The binder covers a mixed surface on a MarR family transcriptional regulator from Halobacteria: a helix lined with acidic side chains, a small nonpolar patch at the start of that helix, and a neighboring pair of strands that present a leucine and a tyrosine.

Target sequence: MTGNDRPVLEVLAADGPLAVVDLAAAIDTHPVTVDHVCDRLYERDEVRLIGGQRYEITAAGRRRLADETPVATDPDVRPGTESRP

Starting design, a helical minibinder of 84 residues: SPRLRRKLRHDIVRAKRLLRILKRVNPRGLVSERTLRAAAATIRDVDRKAQDPGLSDEQDRRLIRRIGRLIRQIRRLIIALMNQ

This is the structural model for those sequences.
Amino acid sequence: MTGNDRPVLEVLAADGPLAVVDLAAAIDTHPVTVDHVCDRLYERDEVRLIGGQRYEITAAGRRRLADETPVATDPDVRPGTESRP
Amino acid sequence: SPRLRRKLRHDIVRAKRLLRILKRVNPRGLVSERTLRAAAATIRDVDRKAQDPGLSDEQDRRLIRRIGRLIRQIRRLIIALMNQ
């Protein structure tokens, strides 16, 4: 379940505020699983609730994505040099 | 506490959302209307009580436990219907 934090944060960072059902479709994951992920991210202040339905990534969520970049795909990116929370 | 109140309000939003999902995946009525109405009534009751600004932390925790049990019940029903 913790493996779905990153896909949810990535989609929210790229596509803006989304509801649970739209997130579930975007990452091909069961809506009840995505609800649970969003609850965990909300408790960590990594997402916030907009209009009572949609989640938006916060600055904390964006920092977590930056800290946990799994693959360096471009040699101009030096992933080990600026790991900053 | 502000943290308990934030969690309670978020769990009420989650319960409402999950009930809407349950209704959408239940077109054949395998989950009875009585069950759906009971879930809706529980959410309404918790929501109404949560609006009281004078709740103690113990009262907030009790409401969080009550809505949390309902969330788990609705989740199980959604999973069961989607495995059909």

All structures and outcomes here are computed rather than measured, so every statement about binding is a prediction drawn from a modelled interface.

In the starting model, binder helix 1 runs along the target's Asp35, Asp39, Tyr42 and Glu43 and reaches its Val20, Leu49 and Tyr55. Binder helix 3 covers target His30 and Val32. Each variant is made from, and compared with, the parent, meaning the best design so far. All mutations are in the binder.

## Variant 1: position 72

Arg72→Ser scores about level with the parent. Neither side chain at this helix 3 position makes lasting contact with the target. Elsewhere, the salt bridge from binder Arg3 to target Glu43 disappears, which suggests that this ion pair contributes little. The mutation is not kept.

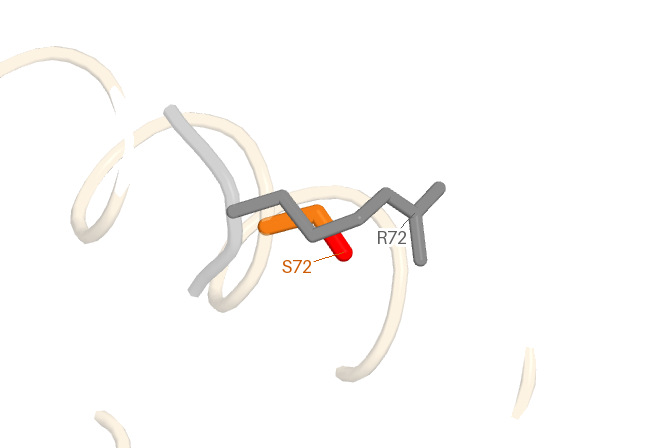
Arg72→Ser, with the old side chain in gray and the new one in orange; target residues, blue in the close-ups, are too distant to appear here. The close-ups each come from a single predicted structure, whose polar contacts are dashed; the text counts only contacts that most of the models share.

## Variant 2: positions 13, 18, 20

With Val13→Glu/Leu18→Phe/Arg20→Lys, the modelled interface deteriorates sharply. In the parent, Val13 rests on target Leu49 and Leu18 on target Asp35, while Arg20 has no stable partner. The variant cannot be placed reliably. A carboxylate beside a leucine or a bulky ring against the acidic helix could each be responsible.

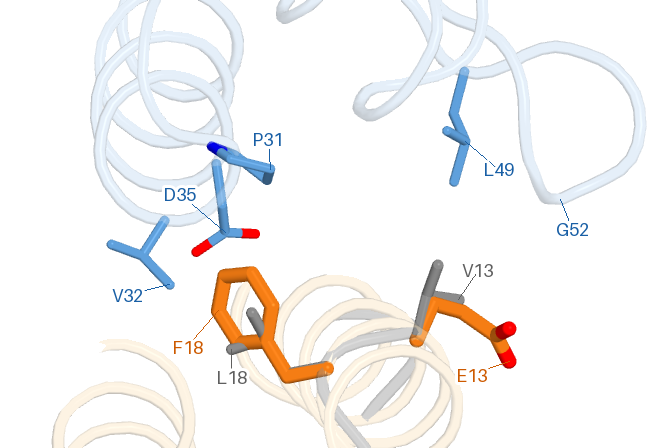
Val13→Glu/Leu18→Phe overlaid on the parent's pose, with target Pro31, Val32, Asp35, Leu49 and Gly52.

## Variant 3: positions 3, 7, 18

Arg3→Pro/Lys7→Arg/Leu18→Gln scores below the parent. The binder adopts another pose, in which none of the new residues engages the target. Gone are Arg3's salt bridge to target Glu43, Lys7's glancing contact with target Asp39 and Glu43, and Leu18's packing against target Asp35. Their individual costs cannot be separated.

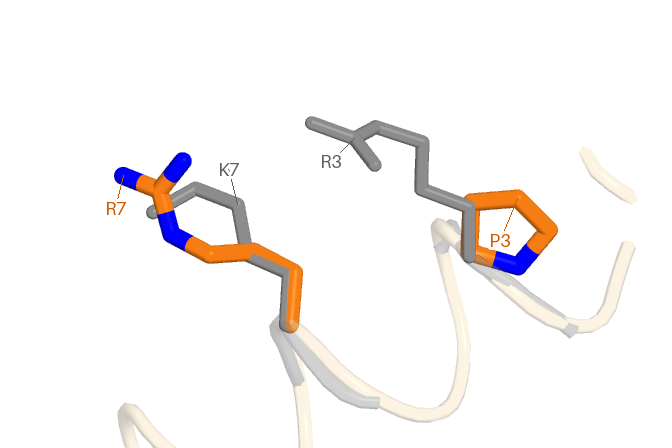
Arg3→Pro/Lys7→Arg, with the parent overlaid on the variant's pose and no target residue in range.

## Variant 4: position 10

His10→Tyr alone scores far below the parent. Binder His10 lies against target Asp39 and Tyr42 and hydrogen-bonds to target Tyr55. With tyrosine there, no dependable pose emerges. The replacement is still aromatic and can still hydrogen-bond, but it is probably too long to reproduce the imidazole's geometry.

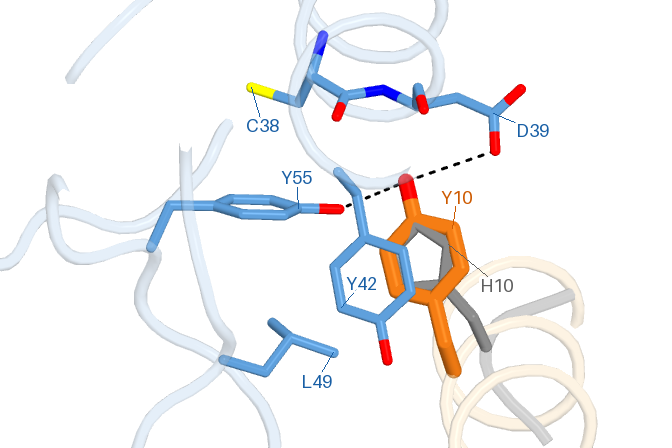
His10→Tyr among target Cys38, Asp39, Tyr42, Leu49 and Tyr55.

## Variant 5: positions 3, 14, 78

The modelled interface deteriorates with Arg3→Val/Arg14→Val/Ile78→Leu. The parent's Arg14 forms salt bridges to target Asp35 and Asp39, its Arg3 pairs with target Glu43, and its Ile78 touches target Val32. The variant sits differently, with all three positions out of steady contact. Removing positive charge opposite an acidic helix is a plausible cause, though no mutation is isolated.

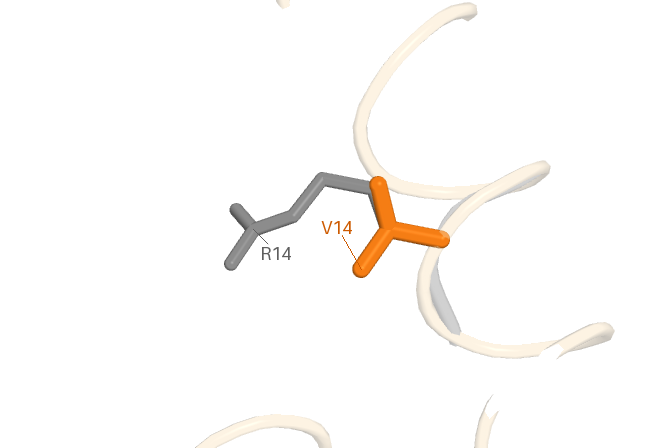
Arg14→Val, with the parent superposed on the variant's pose and no target residue near enough to draw.

## Variant 6: positions 7, 18, 79

Lys7→His/Leu18→Glu/Ile79→Thr also scores below the parent. Originally, Lys7 grazes target Asp39 and Glu43, Leu18 meets target Asp35, and Ile79 leans on target Val32. The pose changes, and none of the replacements finds a partner. Binder Glu18 would be expected to repel target Asp35 in the original arrangement, but the other mutations may contribute.

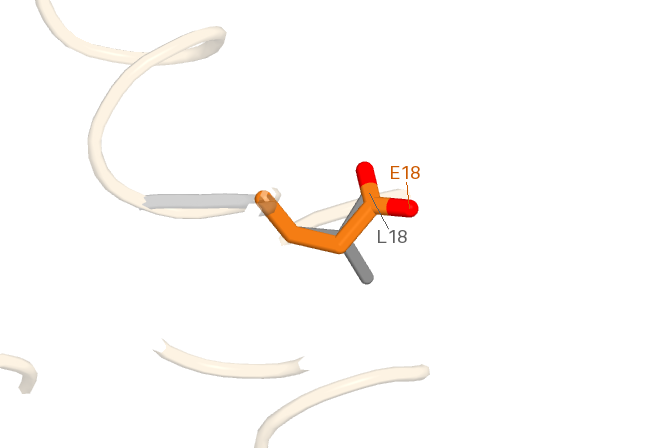
Leu18→Glu, with the parent overlaid on the variant's pose and no target residue nearby.

## Variant 7: position 13

Val13→Ala makes the modelled interface deteriorate. Valine packs against target Leu49, whereas alanine only brushes that residue and target Gly52. Binder Arg6 also loses its contact with target Tyr42. Valine's branched side chain seems to supply the reach needed to meet this nonpolar spot on the strand.

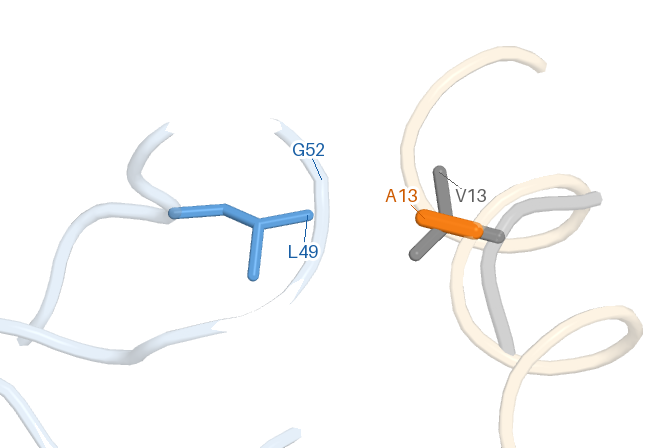
Val13→Ala beside target Leu49 and Gly52.

## Variant 8: position 10

With His10→Met, the design scores far below the parent and its placement becomes uncertain. Methionine is flexible, but it has neither a flat ring to set against target Tyr42 nor a good substitute for the hydrogen bond to target Tyr55. Nonpolar bulk alone appears insufficient here.

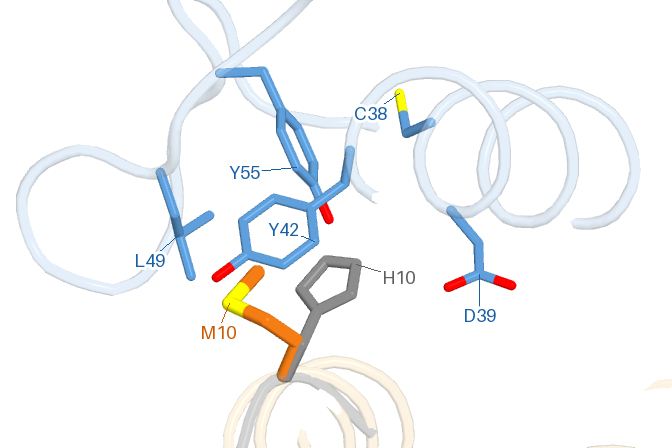
His10→Met on the parent's pose, surrounded by target Cys38, Asp39, Tyr42, Leu49 and Tyr55.

## Variant 9: position 75

Arg75→Trp causes a large deterioration of the modelled interface. Binder Arg75, on helix 3, lies against target Val32; the tryptophan variant has no trustworthy pose. A hydrophobic ring might seem a natural partner for valine, but it gives up flexibility and a positive charge that may matter near this acidic surface.

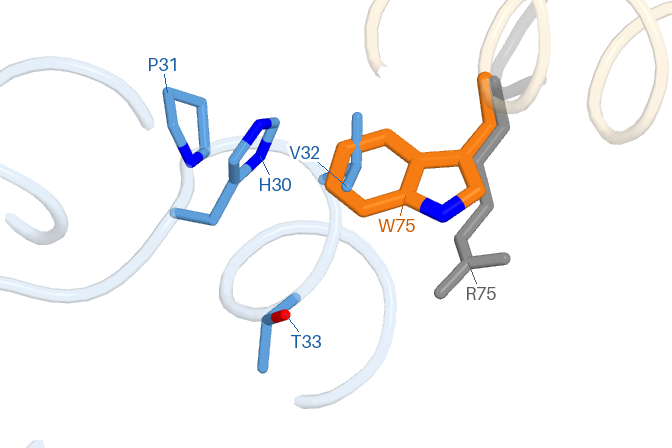
Arg75→Trp on the parent's pose, near target His30, Pro31, Val32 and Thr33.

## Variant 10: positions 10, 11, 14

His10→Asn/Asp11→Asn/Arg14→Tyr scores far below the parent. Binder Asp11 sits close to the like charge of target Asp39, so neutralizing it could in principle help. However, the variant also removes the His10 ring and the charge that pairs Arg14 with target Asp35 and Asp39. No reliable pose remains, and any benefit at position 11 is hidden.

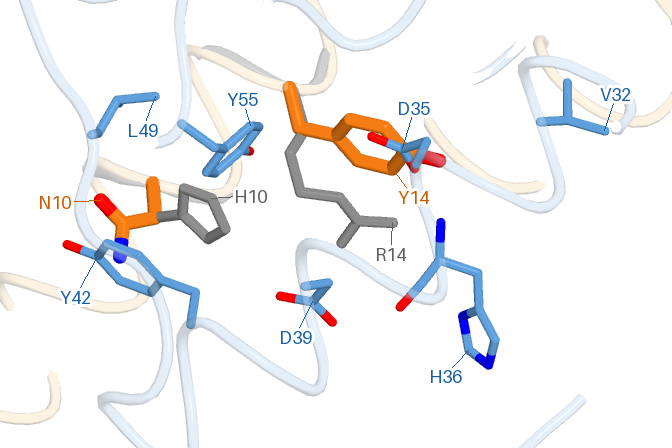
His10→Asn/Arg14→Tyr on the parent's pose, with target residues including Asp35, Asp39, Tyr42 and Tyr55.

## Variant 11: position 18

The modelled interface deteriorates severely with Leu18→Asn. Leucine packs against target Asp35, while asparagine holds no contact and the binder changes pose. Although its partner is charged, position 18 seems to need nonpolar bulk of the right shape, perhaps to lie along the carbon atoms of the target helix. This could also help explain the earlier combinations that replace Leu18.

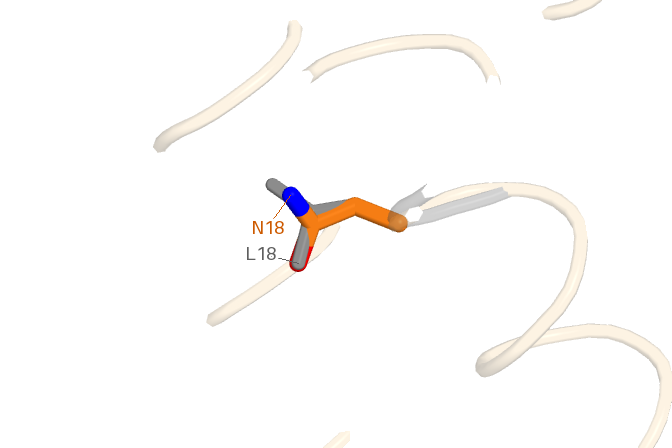
Leu18→Asn, with the parent superposed on the variant's pose and no target residue in range.

## Variant 12: position 75

Arg75→Met scores far below the parent. Methionine keeps the contact with target Val32 and adds packing against target Asp35 and His36, while binder Arg3 loses its salt bridge to target Glu43. These contacts do not explain the drop, since Variant 1 loses that bridge without harm. As with tryptophan, the missing positive charge is a possible reason.

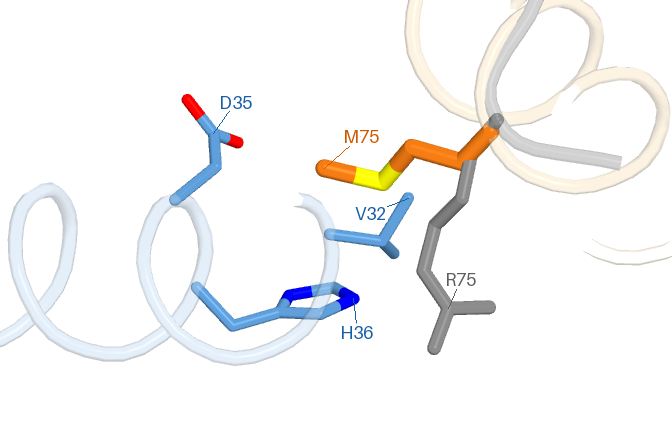
Arg75→Met beside target Val32, Asp35 and His36.

## Variant 13: positions 18, 75, 82

Under Leu18→Tyr/Arg75→Trp/Met82→Ser, the modelled interface deteriorates greatly. The original residues contact target Asp35, Val32 and His30, respectively, and the variant has no convincing placement. Arg75→Trp does comparable damage alone, so this result says little about the other two mutations.

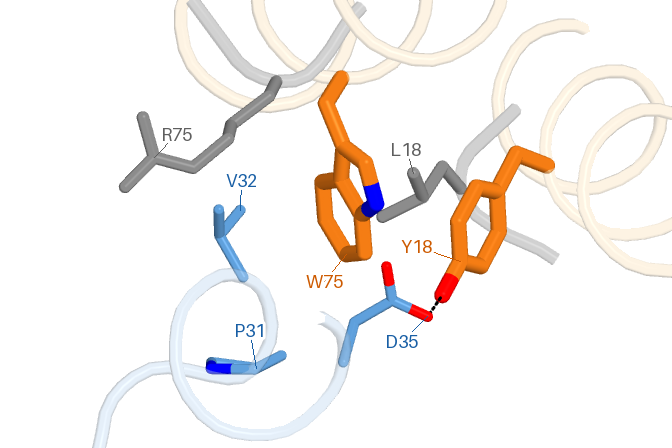
Leu18→Tyr/Arg75→Trp with target Pro31, Val32 and Asp35.

## Variant 14: position 10

His10→Asn, now by itself, scores far below the parent. The binder's position is again unresolved. Asparagine can mimic some of histidine's hydrogen bonding, but its smaller amide probably cannot both reach target Tyr55 and fill the space beside target Asp39 and Tyr42. This mutation would suffice to account for Variant 10.

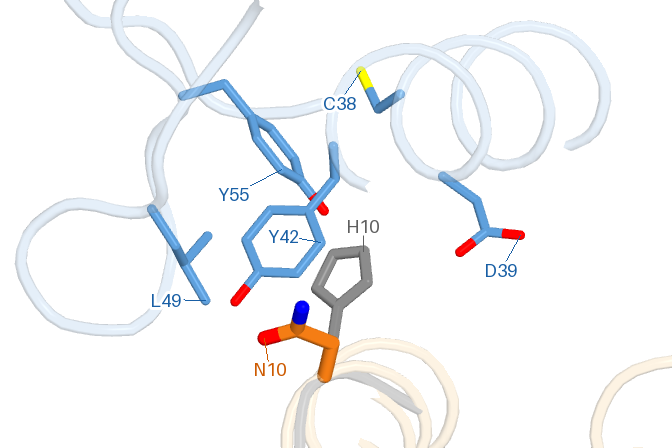
His10→Asn overlaid on the parent's pose, among target Cys38, Asp39, Tyr42, Leu49 and Tyr55.

## Variant 15: positions 6, 10, 20

A steep deterioration of the modelled interface follows Arg6→Val/His10→Leu/Arg20→Ser. In the parent, Arg6 and His10 both lean on target Tyr42, while Arg20 has no lasting contact. The variant yields no dependable pose. Leucine's inability to hydrogen-bond to target Tyr55 is a likely factor, although it is not tested alone.

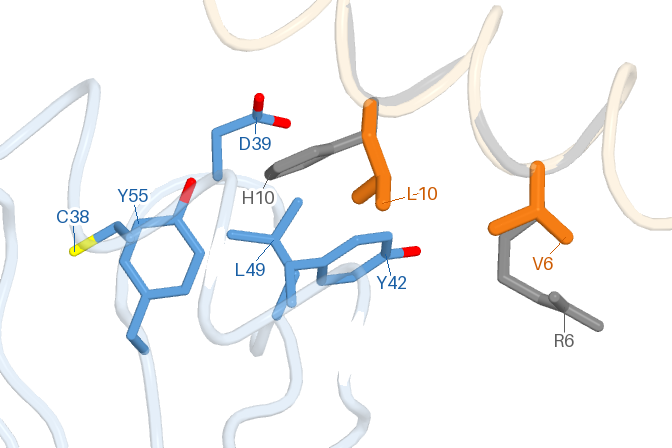
Arg6→Val/His10→Leu on the parent's pose, with target Cys38, Asp39, Tyr42, Leu49 and Tyr55.

## Variant 16: positions 10, 19, 20

His10→Tyr/Leu19→Tyr/Arg20→Leu scores far below the parent and cannot be positioned with confidence. Of the three original residues, only His10 steadily engages the target, at Asp39, Tyr42 and Tyr55. The result resembles His10→Tyr alone, and the added mutations offer no rescue.

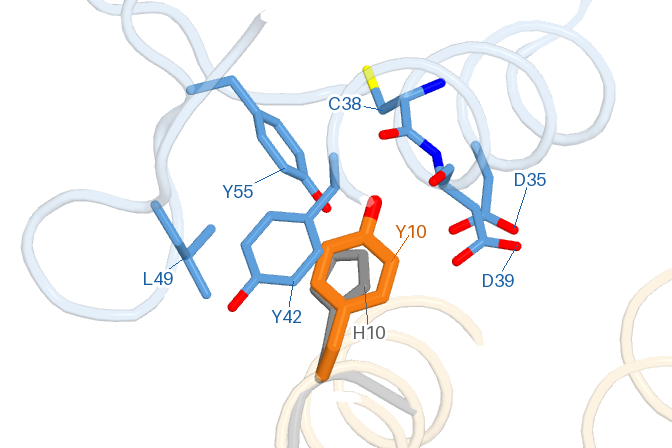
His10→Tyr on the parent's pose, with target residues including Asp35, Asp39, Tyr42 and Tyr55.

## Variant 17: positions 6, 13, 18

With Arg6→Phe/Val13→Thr/Leu18→Ser, the modelled interface deteriorates. The binder shifts, and these positions lose their respective contacts with target Tyr42, Leu49 and Asp35. Making two aliphatic contact residues polar is a reasonable explanation, given the single mutations at 13 and 18, but Phe6 may also play a part.

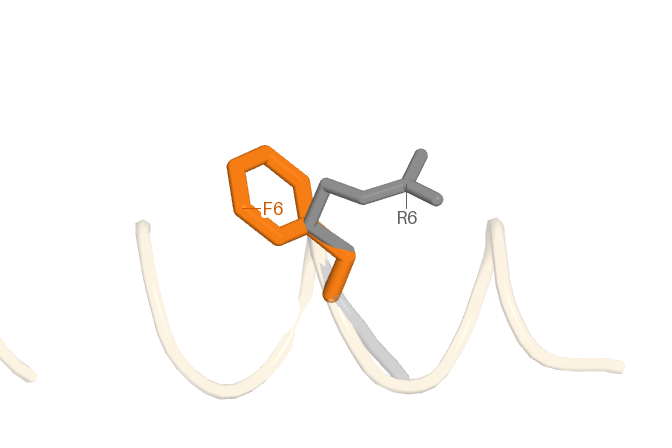
Arg6→Phe, with the parent overlaid on the variant's pose and no target residue close enough to show.

## Variant 18: positions 68, 72, 78

Gly68→Ser/Arg72→Ala/Ile78→Thr scores far above the parent, and all three mutations are carried forward. Positions 68 and 72 make no stable target contact before or after, and Thr78 packs against target Val32 as isoleucine does, so the contacts leave the gain unexplained. Replacing glycine and introducing alanine may steady helix 3, while threonine retains a branched shape with less nonpolar bulk. No single mutation can be credited.

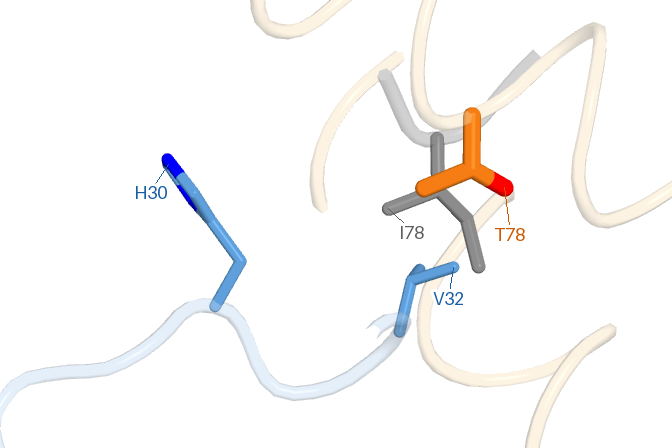
Ile78→Thr beside target His30 and Val32.

## Variant 19: position 25

Adding Val25→Asp to the new parent improves the modelled interface, and the mutation is kept. Valine has no steady target partner, whereas aspartate hydrogen-bonds to target His30. Binder Ile21 also gains packing against target Pro31. A carboxylate probably suits this spot because it faces a loop histidine beyond the acidic stretch, where it may secure this end of helix 1.

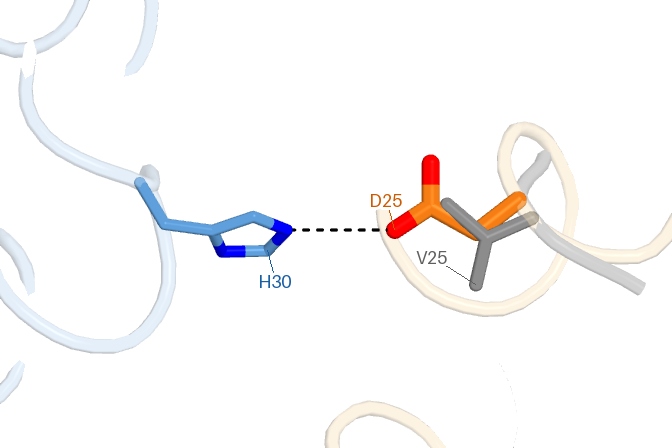
Val25→Asp beside target His30.

## What this target wants from a binder

The best design is Variant 19, which carries Val25→Asp/Gly68→Ser/Arg72→Ala/Ile78→Thr. It scores far above the starting design, and its interface is predicted with confidence.

Final sequence: SPRLRRKLRHDIVRAKRLLRILKRDNPRGLVSERTLRAAAATIRDVDRKAQDPGLSDEQDRRLIRRISRLIAQIRRLTIALMNQ

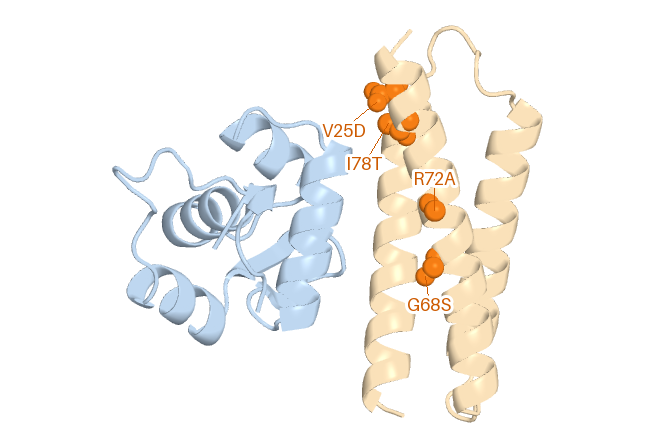
The whole final complex, with the target in pale blue, the binder in pale orange and side chains that differ from the start as orange spheres.

On binder helix 1, the predictions favor histidine at position 10, which in the final model hydrogen-bonds to target Asp39 and Tyr55 and lies against target Tyr42. They also favor branched aliphatic side chains at 13 and 18: valine for target Leu49, and leucine for target Val32 and Asp35. Binder Arg14 pairs with target Asp35 and Asp39, while binder Arg17 engages target Asp35, Val20 and Tyr55. The case for these arginines rests mainly on contacts, since Arg14 is never mutated alone and Arg17 is never mutated.

Around target His30, Pro31 and Val32, the predictions favor a hydrogen-bond acceptor such as aspartate at binder position 25 and arginine at 75, with binder Ile21, Thr78 and Met82 providing packing. Binder Ser68, Ala72 and Thr78 are supported only as a set. The salt bridge from binder Arg3 appears dispensable, and whether relieving the like-charge pairing of binder Asp11 with target Asp39 would help remains open.

The predictions argue against replacing His10, shrinking Val13, making Leu18 polar, or exchanging Arg75 for a hydrophobic residue, even one that touches more of the target.